# A nanobody against a bacterial DNA (cytosine-5-)-methyltransferase

The surface that the nanobody covers on this bacterial DNA (cytosine-5-)-methyltransferase is a stretch of β-strand flanked by helices. One helix presents valines and glutamates, the other an isoleucine and a pair of arginines. All structures and binding effects described here are computational predictions, not measurements.

Target sequence: MTALGKVLRKRPTDAEKLLWKQLRLKQIEGFKFRRQQPIDNYIVDFVCFEKRIVIEVDGGQHATQSEDDIARDTYLRRQEFKVLRFWNNEVLQNINGVLEVIRESCLSPAP

Starting nanobody: DVQLVESGGGLVNPGGSLRLSCAASGRLFSFASFGWFRQAPGKEREFVVAIDRSGKTEDAVSLEGRFTISRDNAKNTVYLQINSLRPEDTAVYYCASVYTSGSVSYDDEIWYDYWGQGTLVTVSS

Predicted starting complex, target first:
């Protein structure tokens, strides 16, 4: 990640900060996650390339879903990524449940 | 690992009803959205109905509301109620799931990461 790329990214939310604290340093089954990574024309919140898992942290439970989000996830799935999405409040209020989903996905065979 | 096991299929007369079950393993059921698909002999698999984590449902318009999905988070089970059965409903019915908080393209199989083995429903002609 270039210094310019860091400057152009949005500031992480509290939910993204909390989740990164748990994903960094290969803490999930020894798998390496990266944050704010470009995949073609998209920047994903978190990705493990070895397992082909993308993780996105969305706004609140009642946030409107856009057609752009659907197109983005469809594209990533066509590139054989699993795309896991969690609400901000879900990460903040049930981090252990979120981590269990991520761990299970890491231990499952890639698509 | 997520495992989905469908049950409740069988032979029924036209006009009858069936309830299919999809038992999901593990304690992560509440993080998942679910869909039912079916595949008739010689045809491509098609979307039937889906339910998201909030309980919001979407069904295939061509099925005229005869198919109702529900979920029981305490039993980690998804149900498919099929009413007014017709011979063209004969198919293998599949349960599928995905971990997502947002809207999905429910009728698109690419969005579902986990699939059961299917259960056969036969409606006599």

Residues are numbered sequentially along each chain, without an antibody numbering scheme, and changes always refer to the binder. At the outset, CDR1 lies against the helix carrying target V101, CDR2 reaches target W87 and E90, and CDR3 crosses the strand to target R77. Each mutant is made from, and compared with, the best design so far, called the parent sequence.

## The end of CDR3 and the basic patch

The I110F mutant has been assessed against the parent sequence, and its predicted binding is worse. Binder I110 rests against target R77 and R78, whose long side chains offer nonpolar surface below their charged tips. Phenylalanine keeps these contacts and adds target T74, but neighbouring binder W111 loses its hydrogen bond to that threonine. The larger ring may crowd the loop.

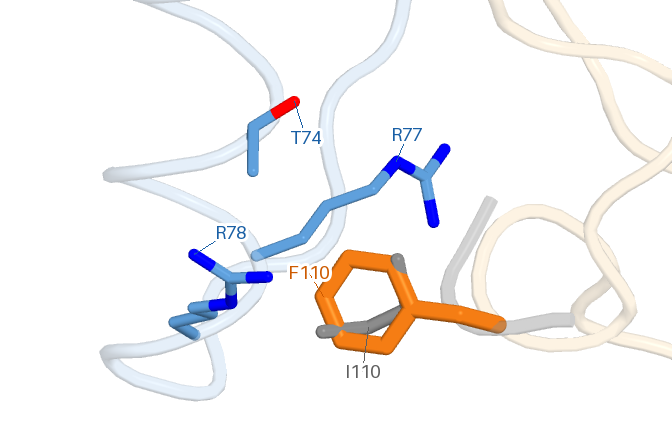
I110F beside target T74, R77 and R78, with the old side chain in gray, the new one in orange and target residues in blue. Here and below, any dashes link polar atoms that lie close in one sampled model; only those that persist from model to model count as bonds in the text.

Given D113R, the model expects diminished binding. Binder D113 forms a salt bridge with target R77 and lies against K82. Arginine leaves both and only grazes target S108 and P109, while binder S101 loses its hydrogen bond to target D58. A positive charge is probably ill suited to this already basic patch.

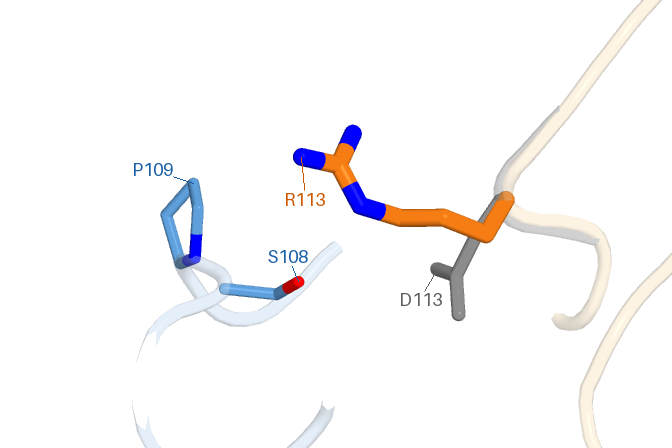
D113R near target S108 and P109, with the old binder laid onto the new pose.

## The central strand and its borders

For Y99G with S105P, both in CDR3, the prediction is much poorer binding. Binder Y99 covers target L84 and V101 and hydrogen-bonds to E104, whereas glycine makes no lasting contact. Proline at the previously unengaged binder position 105 meets target I70. The pose shifts, and binder S101 loses its backbone pairing with target R85. Removing the ring is a plausible cause, though proline may also distort the loop.

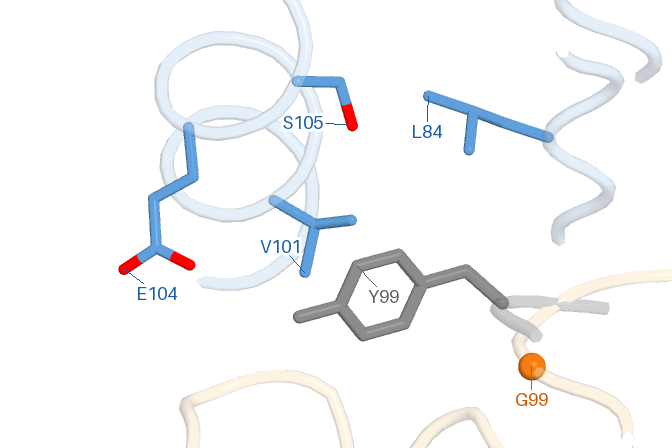
Y99G with target L84, V101, E104 and S105.

The affinity of the R53I and S101I mutant is estimated to be far lower than that of the parent sequence. Binder R53, in CDR2, forms a salt bridge with target E90, and binder S101 nestles against target R85, F86 and W87. Isoleucine removes the charge from one site and adds branched bulk at the other. The mutant yields no reliable pose, so neither effect can be traced.

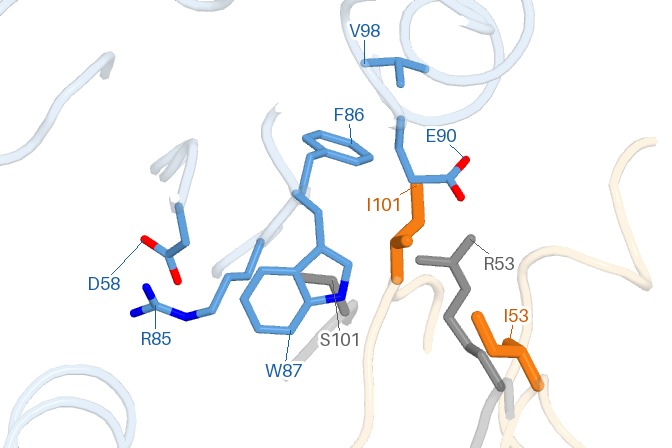
R53I and S101I with target D58, R85, F86, W87, E90 and V98.

Set against the parent sequence, S105D is predicted to bind about equally well. The serine has no persistent partner, and aspartate touches target I70, a nonpolar residue with little to offer a carboxylate. The starting sequence remains the parent.

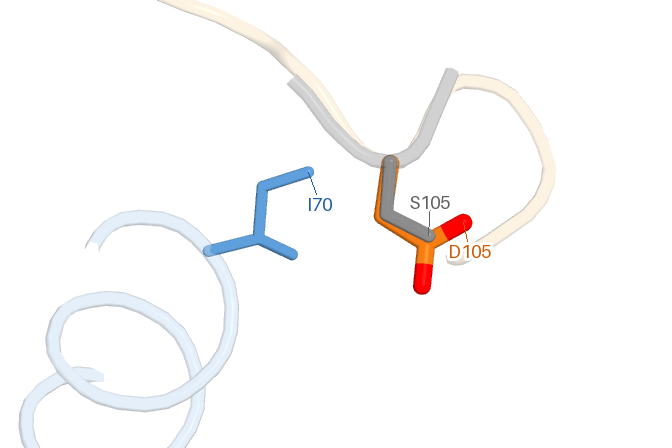
S105D beside target I70.

## CDR1, CDR3 and the valine-bearing helix

With R27N and Y114T, the model expects weaker binding. Binder R27, in CDR1, forms a salt bridge with target E100, and binder Y114, at the end of CDR3, hydrogen-bonds to target K82. Neither shorter replacement holds a contact, and the bond from binder W111 to target T74 also disappears. Both sites may need reach, but their contributions cannot be separated.

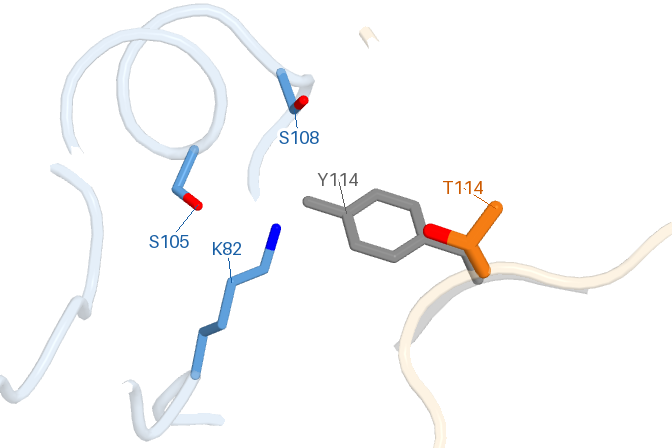
Y114T with target K82, S105 and S108.

The forecast for L28M with Y99W is poorer binding. In CDR1, methionine keeps the leucine's contacts with target E100 and V101 but lets go of E104. Tryptophan still covers target L84 and V101 and extends to S105, while touching E104 without the tyrosine's hydrogen bond. Either replacement may fit the helix less closely.

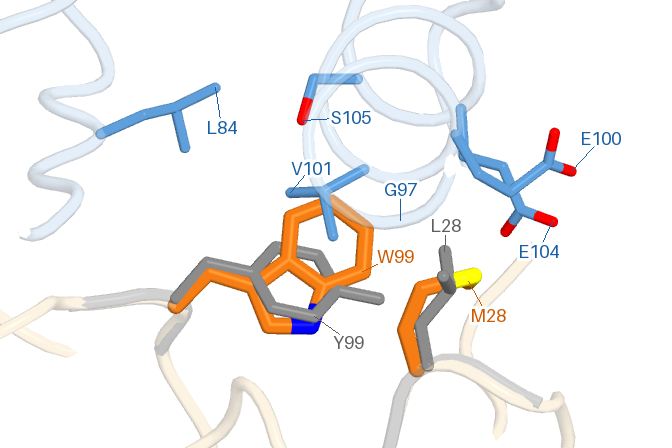
L28M and Y99W with target L84, E100, V101, E104 and S105.

The S101A and V104A mutant has a higher estimated affinity than the parent sequence. Alanine at binder position 101 gives up the hydrogen bonds to target D58 and W87, yet keeps the backbone pairing with R85 and stays against R85, F86 and W87. Binder A104 merely brushes target Q65 and I70, where valine had no stable contact. Burying a methyl group may cost less than burying a hydroxyl, although either change could supply the gain. Both enter the parent sequence.

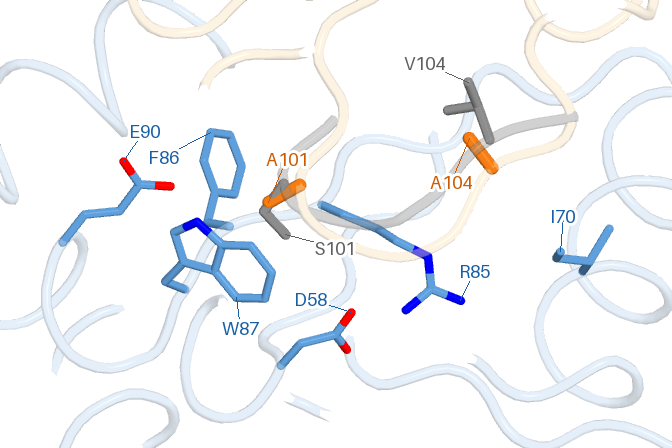
S101A and V104A with target D58, I70, R85, F86, W87 and E90.

When L28P with F31V is compared with the new parent sequence, its predicted binding is far worse. Binder F31 spans target F86, E90, G97, V98 and V101, where the glycine leaves room for a ring, and binder L28 covers the adjoining helix surface. No dependable pose emerges for the mutant. Valine probably underfills the site, and proline may reshape CDR1.

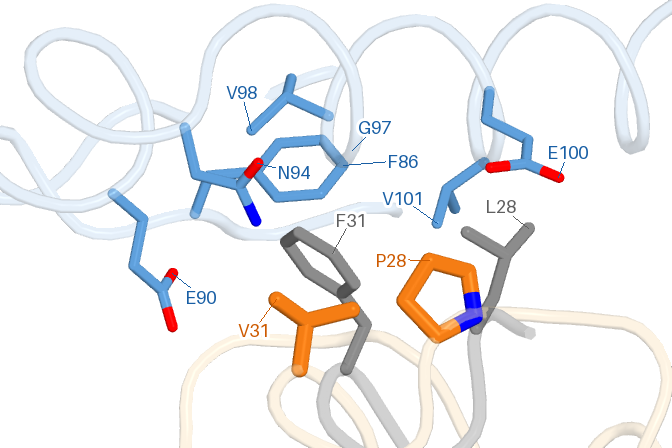
L28P and F31V with target F86, E90, G97, V98, E100 and V101.

## CDR3 along the strand and the adjoining loop

Given A104V and Y114K, the model expects greatly diminished binding. The restored valine only skims target I70. Lysine loses the tyrosine's hydrogen bond to target K82, perhaps through repulsion, and just reaches S108. Binder Y99 also loses its contact with target L84 and a backbone hydrogen bond to R85 that it makes in the parent sequence. The disturbance thus extends to the strand, though neither change is tested alone.

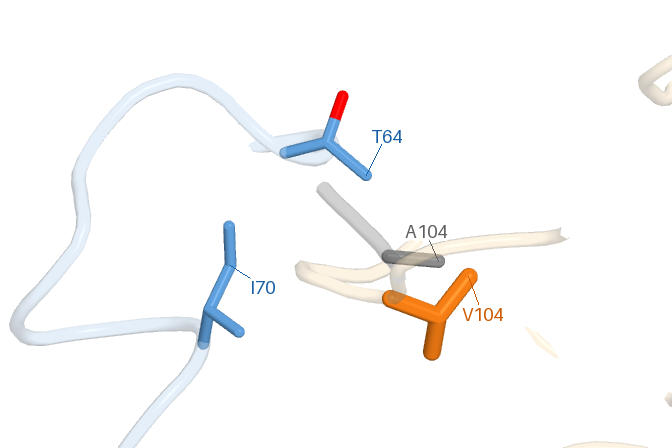
A104V near target T64 and I70.

For A101Y with Y114R, the predicted result is poorer binding. Tyrosine hydrogen-bonds to target D58 and still touches R85, F86 and W87, but the backbone pairing with R85 is gone. Arginine exchanges target K82 for a salt bridge with E104 and a hydrogen bond to S108. The new polar contacts apparently fail to repay those given up.

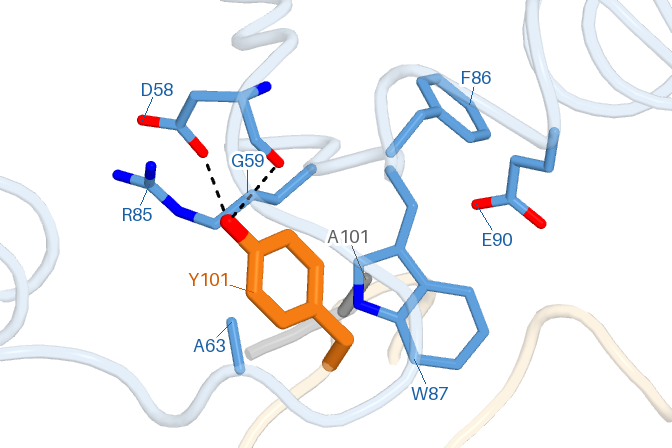
A101Y with target D58, R85, F86 and W87.

The affinity of the A101Q mutant is estimated to fall below that of the parent sequence. Glutamine gains hydrogen bonds to target D58 and W87 but loses contact with F86, and binder positions 99 and 101 both lose their backbone bonds to target R85. This single change suggests that a long side chain here props the loop away from the strand, as tyrosine also appears to do.

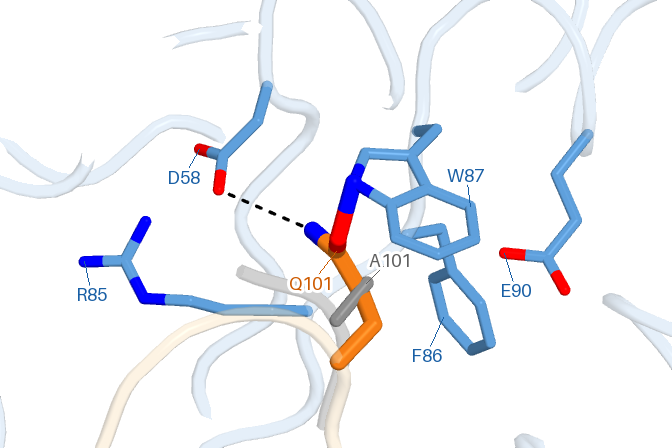
A101Q with target D58, R85, F86, W87 and E90.

The S103R and W111T mutant is judged, by prediction, to bind better than the parent sequence. Binder S103 touches target I70, whereas arginine lies along target Q65 and forms a backbone hydrogen bond with it. Threonine retains the backbone bond to target R77 but sheds the tryptophan's contacts with I70, D73 and T74. Binder D113 also loses its salt bridge to target R77. The new hold on Q65 may outweigh these losses, or the tryptophan may have been an awkward fit. Both changes are carried forward.

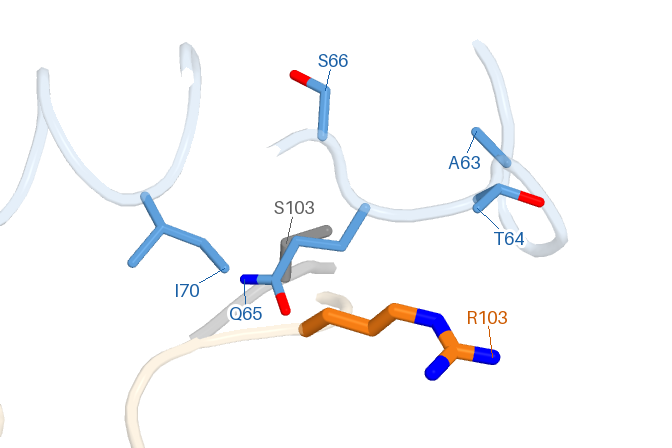
S103R with target A63, T64, Q65, S66 and I70.

## The hydrophobic centre and the CDR3 backbone

With F31L and A101Y, the model expects much weaker binding. Leucine keeps target E90 and V101 but no longer reaches F86, G97 or V98. Tyrosine again makes side-chain hydrogen bonds, here to target D58 and W87, while losing the backbone pairing with R85. Binder R103 moves from target Q65 to S66. The likely burden is an underfilled site beside an overfilled one, in unknown proportions.

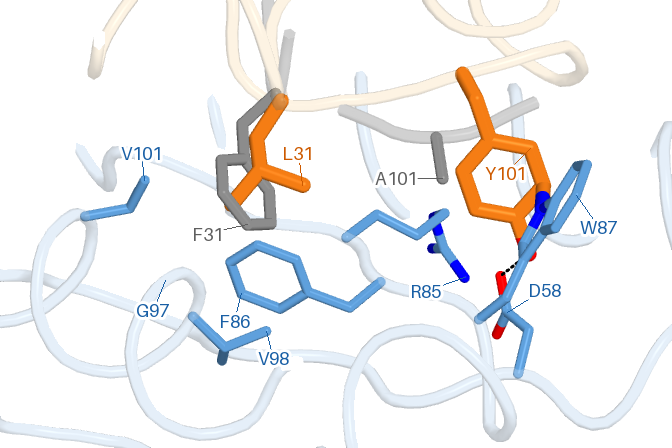
F31L and A101Y with target D58, R85, F86, W87, G97, V98 and V101.

The prediction for Y99F is improved binding. Phenylalanine preserves the contacts with target L84 and V101 and the backbone bond to R85, so the contacts alone do not explain the gain. In this parent sequence the tyrosine no longer hydrogen-bonds to target E104, and removing an unpartnered hydroxyl may ease burial of the ring. Y99F joins the parent sequence.

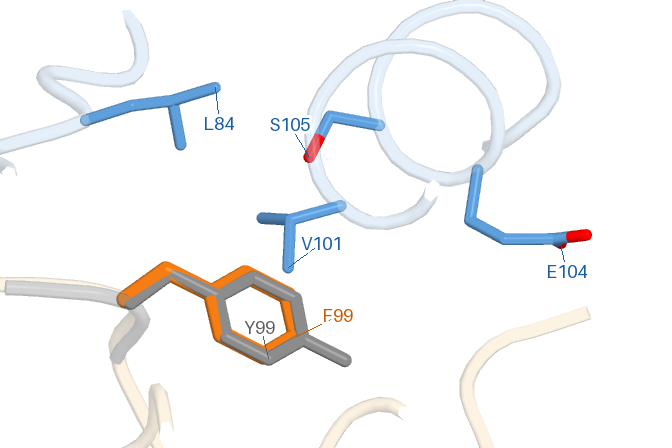
Y99F with target L84, V101, E104 and S105.

The G102D and T111P mutant has a far lower estimated affinity than the parent sequence. Binder G102 lightly touches target Q65 and W87, and aspartate here brings a negative charge close to target D58. Proline, which has no backbone NH, loses the threonine's bond to target R77. The pose shifts, and binder F99 parts from target L84 and R85. Charge repulsion and a constrained backbone could each contribute.

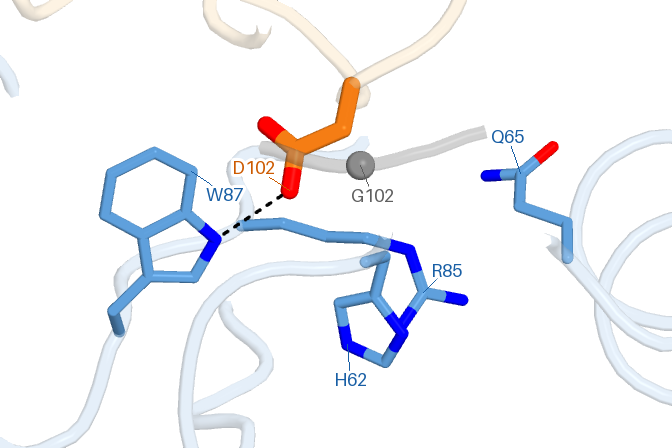
G102D with target H62, Q65, R85 and W87.

## The assembled interface

The best design carries Y99F, S101A, S103R, V104A and W111T, all in CDR3. It is predicted to bind far better than the starting nanobody, and its interface is modelled with confidence.

Final nanobody: DVQLVESGGGLVNPGGSLRLSCAASGRLFSFASFGWFRQAPGKEREFVVAIDRSGKTEDAVSLEGRFTISRDNAKNTVYLQINSLRPEDTAVYYCASVFTAGRASYDDEITYDYWGQGTLVTVSS

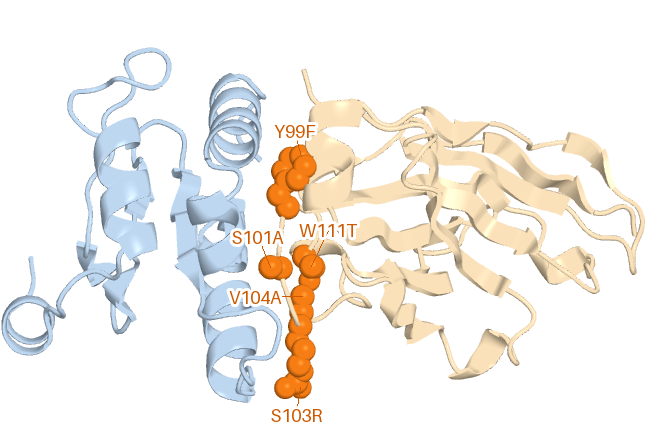
The whole final complex, with the target in pale blue, the binder in pale orange and side chains that differ from the start as orange spheres.

The predictions favor a binder that pairs its backbone with target R85 and covers the nonpolar surface alongside. Phenylalanine suits binder position 99, over target L84 and V101, and a small residue such as alanine suits position 101, against target F86 and W87. Binder F31 and L28 complete the cover on the helix, although they are only ever changed alongside another residue.

Around this centre, the favored design keeps binder R27 and R53 opposite target E100 and E90, and binder I110, D113 and Y114 at the basic patch of target R77, R78 and K82. Binder R103 holds target Q65 and binder T111 bonds through backbone to target R77, a combination supported only as a pair.

Single changes argue against a long side chain at binder position 101, an aromatic ring at 110 and a positive charge at 113. Paired changes add caution about shrinking 31 or 99, replacing Y114, placing an acid near target D58 and putting proline into the contacting loops. On this surface, the predictions generally favor close fit and intact backbone pairing over extra side-chain hydrogen bonds.